The target is Mini-ribonuclease 3 from Eubacteriales, an RNA-cleaving enzyme of the RNase III family, and the sequence used may represent one domain of the protein.

Target sequence: MNNQDCSAAVYAYVGDAVLEVYIREKLASSGISDTGTLSAMAQKLVCAEAQSLRLENILPLLSDEETTVYRLGRNHKTKTTPKHSTPGQYHRATGFEAVFGWLHLSGKTERARELFSAAYSDI

The binder is a helical minibinder of 87 residues.

Starting design: NAREIYRALWRYEEAIARSGKLSPAEKVRLFRRLLRVVKRELKKAPKSWRKRYEIAKDLVKIYIKHFEKEARKERARNGGGGSSKNQ

Computed backbone of the complex, before any changes:
Amino acid sequence: MNNQDCSAAVYAYVGDAVLEVYIREKLASSGISDTGTLSAMAQKLVCAEAQSLRLENILPLLSDEETTVYRLGRNHKTKTTPKHSTPGQYHRATGFEAVFGWLHLSGKTERARELFSAAYSDI
Amino acid sequence: NAREIYRALWRYEEAIARSGKLSPAEKVRLFRRLLRVVKRELKKAPKSWRKRYEIAKDLVKIYIKHFEKEARKERARNGGGGSSKNQ
């Protein structure tokens, strides 16, 4: 169990970066070159609240294996909880990130981008 | 349906932002119209969709702030704030 918890934390850690790259790529085509503005927009799309909503778009699309990874990330115990998100939002966002981190680390980049597109197809 | 309306608003937002034909001031006017539509749809949205429209509203406000700044820069380059013109 502790090894699975460590793996889930690492997946979410990597997934945070993977999602940031995908979101920044999406925003790079916006026609805006001001990085302060781009960062403000990215924050609205990458925060735990937004991720928990985007998860709803892809939950029915997850394979059994991806669902297992999601649950490991969601159920991962943490010593810090952001003050401005509910515990449920934070845990769902961590599960969301873990799926993307796991797909990336497993070399499943095409699948990761497919799920990202589905998750973020509507603002 | 609500999902298709939401997707249409997103596409329109991107079209305005990406346009090479629109001046910053024109983009501000169009984004202000879009903001009114997003706010109207937010009031009508089912509870399960409300946060999506709130995020859309926040993004449109960020676009407005950005292009208002760009419009002021364009006006300053063209002699805004004074009567001077290029000689």

The site on the target spans the stretch from Ser29 to Asn57 and the C-terminal Asp122 and Ile123, and the binder meets it with helices 1 and 3. All structures are computed, as is every judgement that a change strengthens, weakens or maintains binding. Each variant carries replacements in the binder and is compared with the reference, the best design up to that point, which is initially the starting design.

The replacement p.Trp10Tyr, in helix 1, is predicted to be advantageous. Both rings rest against target Ile123, so the contacts do not explain the gain, although the smaller ring may fit more easily beside the target's C-terminus. This variant becomes the reference.

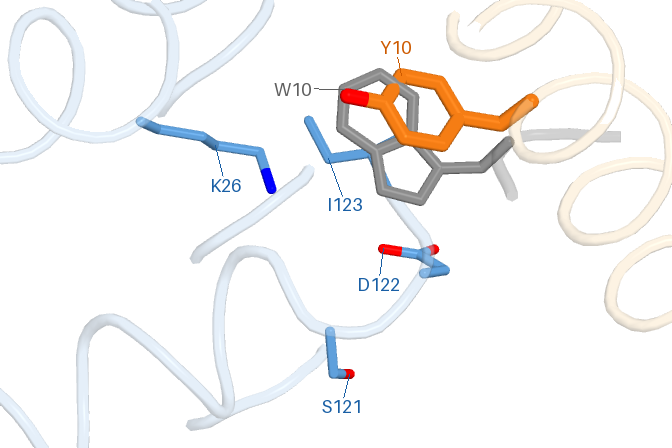
The replacement p.Trp10Tyr near target Asp122 and Ile123, with the old side chain in gray, the new one in orange and target residues in blue. Throughout, dashed lines are the polar contacts of just the one model drawn; a bond that most other predictions lack is treated as absent in the text.

Combining p.Ile62Leu and p.His66Leu in helix 3 gives much lower predicted affinity. In the reference, Ile62 lies against target Ala40 and Met41, while His66 touches target Ile32 and hydrogen-bonds to target Thr37. The variant cannot be placed reliably on the target. Leucine cannot form that hydrogen bond, but the two effects are not separable.

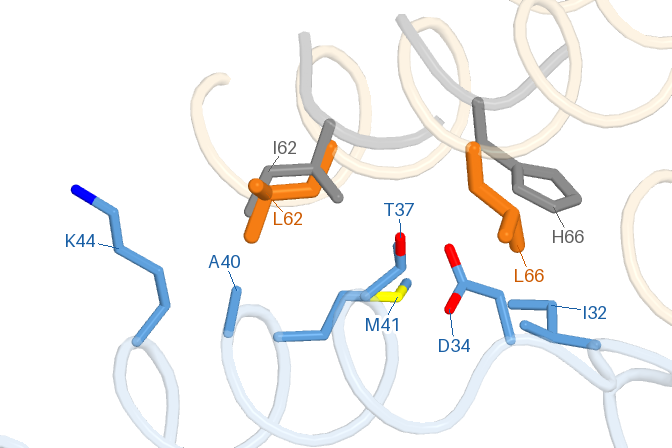
The replacements p.Ile62Leu and p.His66Leu beside target Ile32, Thr37, Ala40 and Met41.

For p.Tyr6Gln, in helix 1, predicted affinity is lower. Tyr6 hydrogen-bonds to target Arg54 and lies against target Asp122 and Ile123, whereas glutamine only grazes target Ser121 and Asp122. The binder shifts, bringing its Tyr12 onto target Ile123, while its Arg3, Tyr10 and Arg18 lose interactions. The ring therefore seems to help seat helix 1.

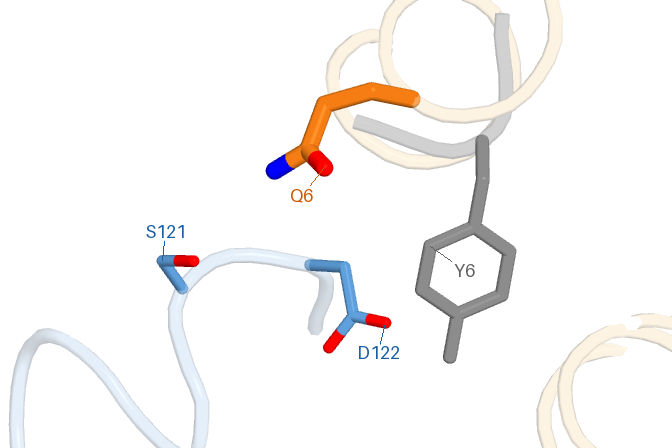
The replacement p.Tyr6Gln near target Ser121 and Asp122, with the old binder superposed on the new pose.

The variant p.Ile62Val is predicted to be damaging. Valine still reaches target Ala40 and Met41, but with one carbon fewer it probably covers this nonpolar patch less completely.

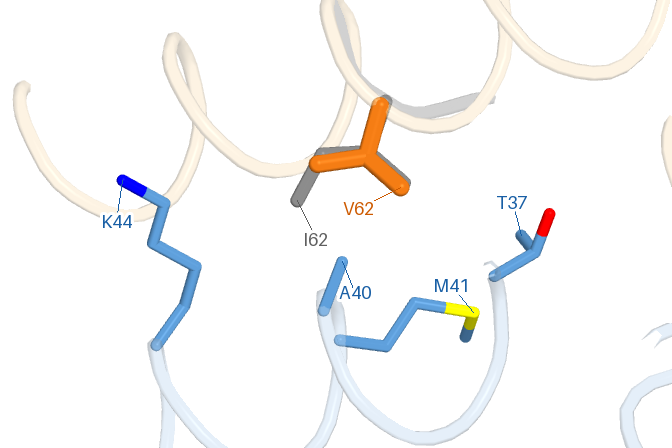
The replacement p.Ile62Val beside target Ala40 and Met41.

With p.Leu9Ile, in helix 1, predicted affinity is higher. Neither side chain contacts the target consistently. Elsewhere, binder Ile55 gains contact with target Lys44, and binder Arg18 gives up a hydrogen bond to target Ser29 while keeping the one to its backbone. The benefit may be indirect, through packing within the binder. The reference now includes Ile9.

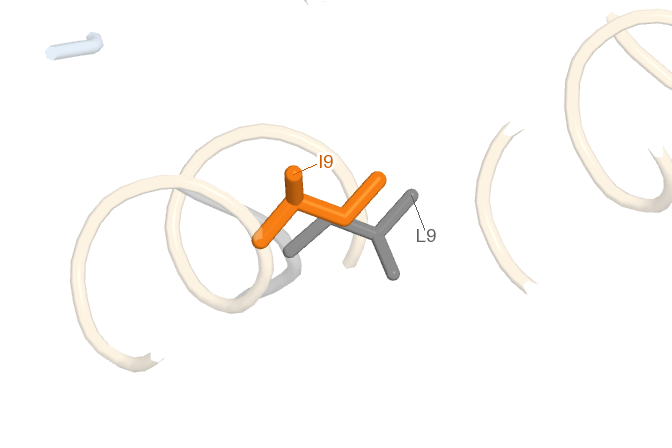
The replacement p.Leu9Ile, with no target residue close enough to be drawn.

The charge reversal p.Arg18Glu, in helix 1, is predicted to be strongly damaging. Glutamate keeps the contact with target Ser30 but loses the hydrogen bond to the backbone of target Ser29. A backbone carbonyl needs a donor, which arginine supplies and a carboxylate does not, and this plausibly explains the loss.

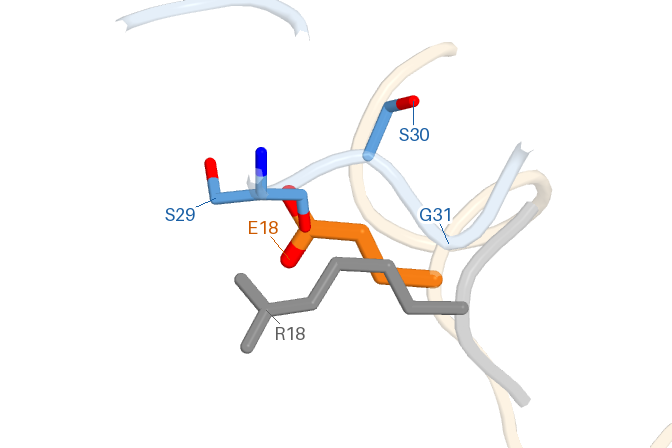
The replacement p.Arg18Glu beside target Ser29, Ser30 and Gly31.

Predicted affinity is lower for p.Phe67Met, in helix 3. Phenylalanine leans on target Ile32, whereas methionine makes no lasting contact with the target. A rigid ring may span this gap better than a flexible chain.

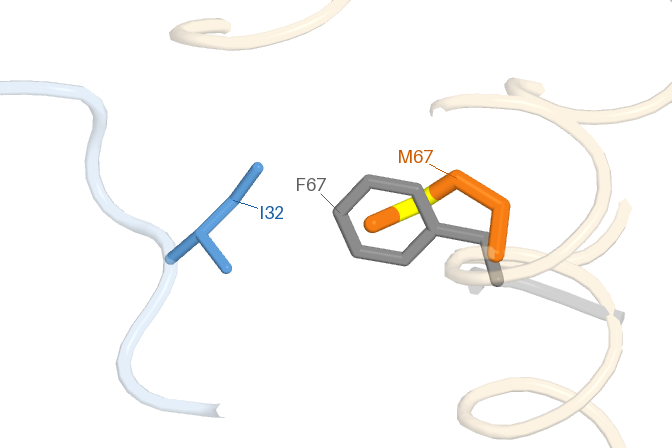
The replacement p.Phe67Met beside target Ile32.

The replacement p.Tyr63Asn, also in helix 3, lowers predicted affinity sharply. Tyr63 covers target Ile32 and Met41, and with asparagine no dependable binding arrangement emerges. A short polar amide is probably a poor partner for these hydrophobic side chains.

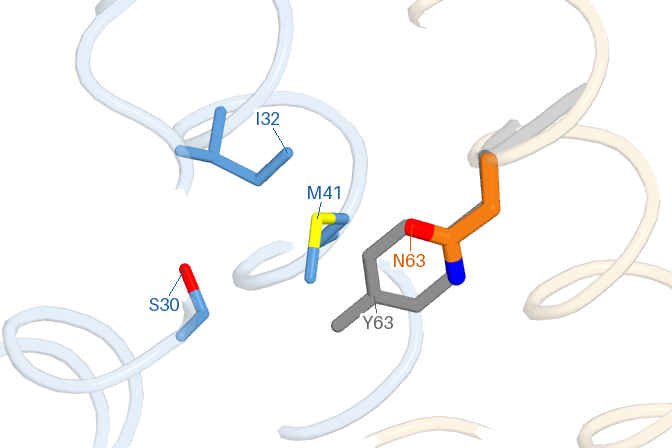
The replacement p.Tyr63Asn near target Ile32 and Met41, with the variant superposed on the earlier design's pose.

In helix 3, p.Ile55Leu is predicted to be damaging. Isoleucine contacts target Lys44 and Ala50, and leucine retains only Ala50. Because the two are isomers, the difference points to side-chain shape rather than size.

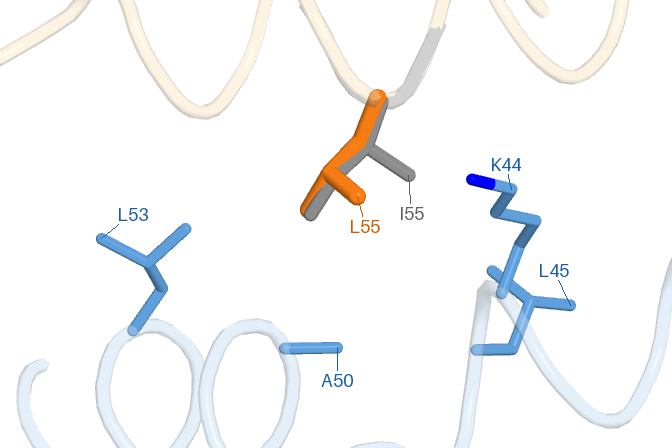
The replacement p.Ile55Leu among target Lys44, Leu45, Ala50 and Leu53.

Introducing p.Arg3Phe at the start of helix 1 results in lower predicted affinity. The salt bridge to target Asp122 disappears, and the ring finds no stable partner. Binder Tyr6 also loses target Asp122, and binder Ile55 loses target Lys44, suggesting that the charge pair steadies more than its immediate surroundings.

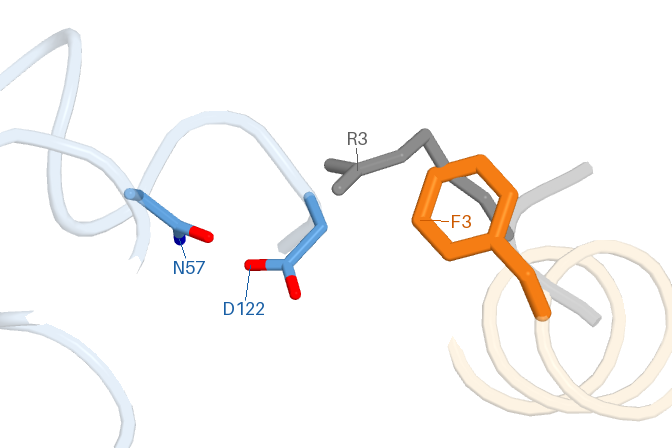
The replacement p.Arg3Phe near target Asn57 and Asp122.

For p.Arg18Asp, predicted affinity is far lower. The contacts of arginine with target Ser29 and Ser30 give way to a complex that cannot be modelled with confidence. Like glutamate, aspartate offers no side-chain donor, which supports the inference that this loop edge disfavors an acidic partner.

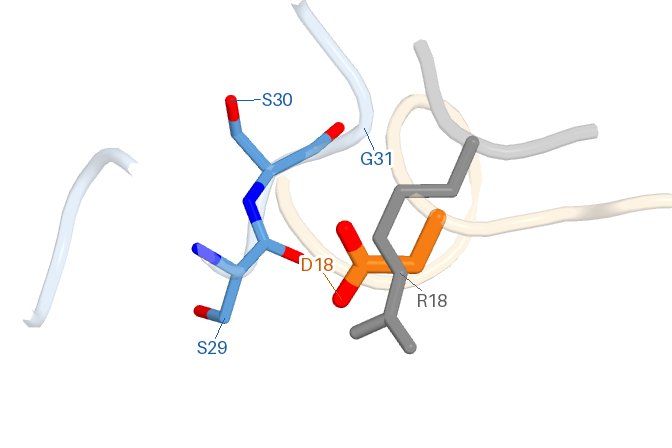
The replacement p.Arg18Asp beside target Ser29, Ser30 and Gly31.

The variant p.Ile55Thr is predicted to be damaging. Where isoleucine sits against target Lys44 and Ala50, threonine only brushes target Lys44 and Leu45. It preserves the β-branch but is smaller and more polar, so branching alone appears insufficient.

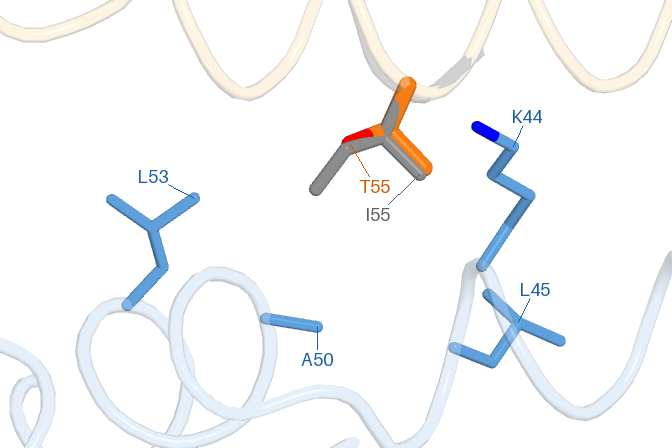
The replacement p.Ile55Thr among target Lys44, Leu45, Ala50 and Leu53.

Together, p.Ile62Met and p.His66Asn are predicted to be highly damaging. Methionine keeps target Ala40 and Met41 and extends to target Lys44, which binder Ile55 no longer contacts. Asparagine retains target Ile32 but loses the contact and hydrogen bond that histidine makes with target Thr37. Either replacement, or their combination, could be responsible.

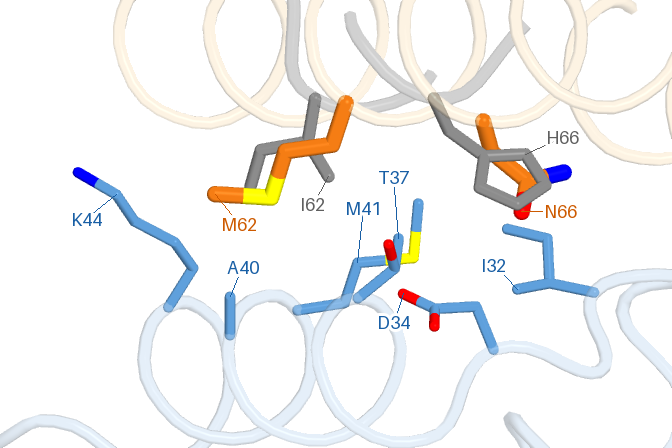
The replacements p.Ile62Met and p.His66Asn beside target Ile32, Thr37, Ala40, Met41 and Lys44.

A large fall in predicted affinity follows p.Leu59Asp, in helix 3. Leucine nestles against target Met41, Lys44 and Leu45. With aspartate, the binder adopts a different pose, in which the new residue forms salt bridges with target Arg74 and Arg92. Burying a charge on the original nonpolar surface is probably too costly, and the new ion pairs do not appear to compensate.

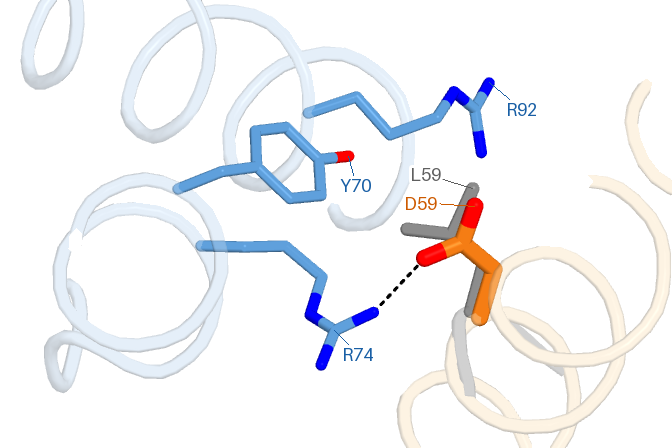
The replacement p.Leu59Asp near target Tyr70, Arg74 and Arg92, with the old binder superposed on the new pose.

Predicted affinity is higher with p.Tyr63Leu. Leucine contacts target Ile32 and Met41, as tyrosine does, so the gain involves no new partner. Taken with the asparagine variant, this suggests that the position needs hydrophobic surface but not an aromatic ring. Leu63 is carried into the reference.

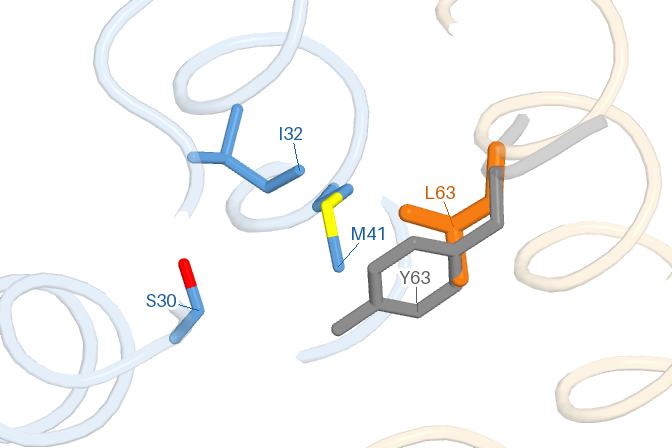
The replacement p.Tyr63Leu beside target Ile32 and Met41.

The replacement p.Ile55Ser is predicted to be severely damaging. Serine holds neither target Lys44 nor Ala50, and binder Leu59 loses target Leu45. The decline is greater than with leucine or threonine, consistent with a need for well-shaped nonpolar bulk.

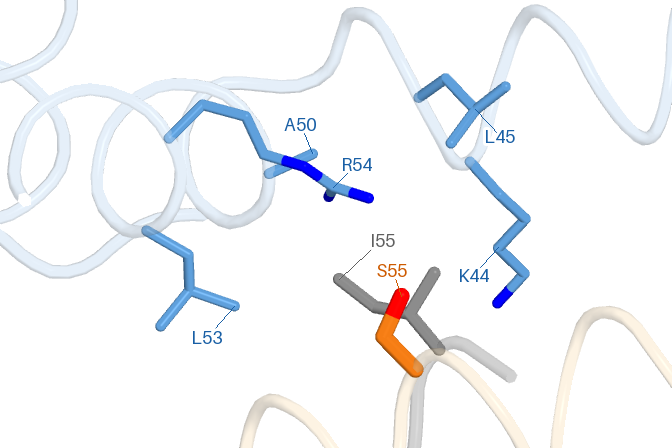
The replacement p.Ile55Ser among target Lys44, Leu45, Ala50 and Leu53.

The pair p.Glu14His and p.His66Asn is predicted to be advantageous. In helix 1, Glu14 has no persistent target contact, and histidine lightly touches target Ile123. Asn66 keeps target Ile32 and the hydrogen bond to target Thr37, although it loses target Asp34, and binder Lys51 loses target Leu53. Removing a negative charge near the acidic C-terminus may help, but neither replacement can be credited alone. Asn66 is evidently compatible with this background, unlike the one containing Met62. Both replacements enter the reference.

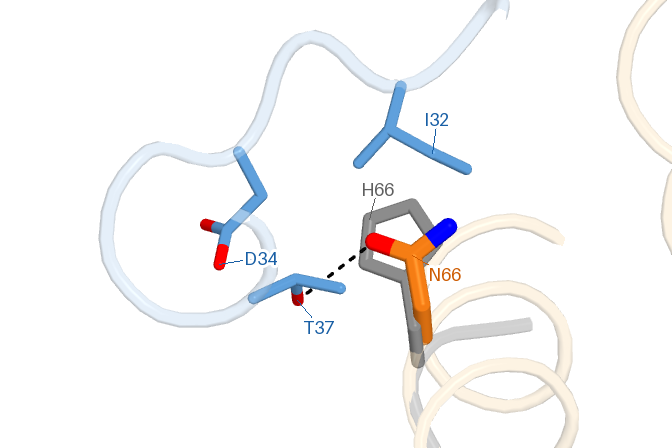
The replacement p.His66Asn beside target Ile32, Asp34 and Thr37.

This last reference is the best design overall, combining p.Leu9Ile, p.Trp10Tyr, p.Glu14His, p.Tyr63Leu and p.His66Asn. Its interface is modelled with confidence, and its predicted affinity is much higher than that of the starting design.

Final design: NAREIYRAIYRYEHAIARSGKLSPAEKVRLFRRLLRVVKRELKKAPKSWRKRYEIAKDLVKILIKNFEKEARKERARNGGGGSSKNQ

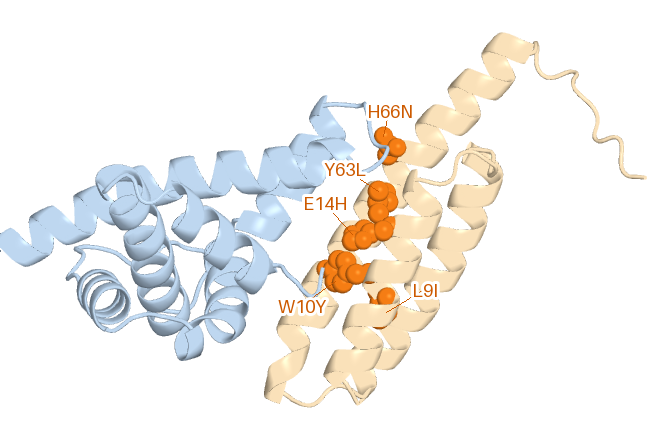
The final complex, with the target in pale blue, the binder in pale orange and side chains that differ from the start as orange spheres.

The predictions favor a hydrophobic face on helix 3 that covers target Ile32, Ala40, Met41, Leu45, Ala50 and the aliphatic part of Lys44. On the binder, this means isoleucine at 55 and 62, leucine at 59 and 63, and phenylalanine at 67, with a residue at 66 that can hydrogen-bond to target Thr37. Salt bridges from binder Lys51, Arg52, Asp58 and Lys69 to target Glu49, Glu56, Lys44 and Asp34, respectively, border this face, although these binder positions are not varied.

On helix 1, the predictions favor Arg3 paired with target Asp122, tyrosines at 6 and 10 against target Ile123, and Arg18 hydrogen-bonded to the backbone of target Ser29, with Ile9 in an apparently indirect role. They disfavor acidic residues at binder positions 18 and 59, small polar residues at 55 and 63, and loss of the ring at 6 or 67. Even conservative changes, such as leucine at 55 or valine at 62, lower predicted affinity, so the surface appears to select for shape as well as hydrophobicity.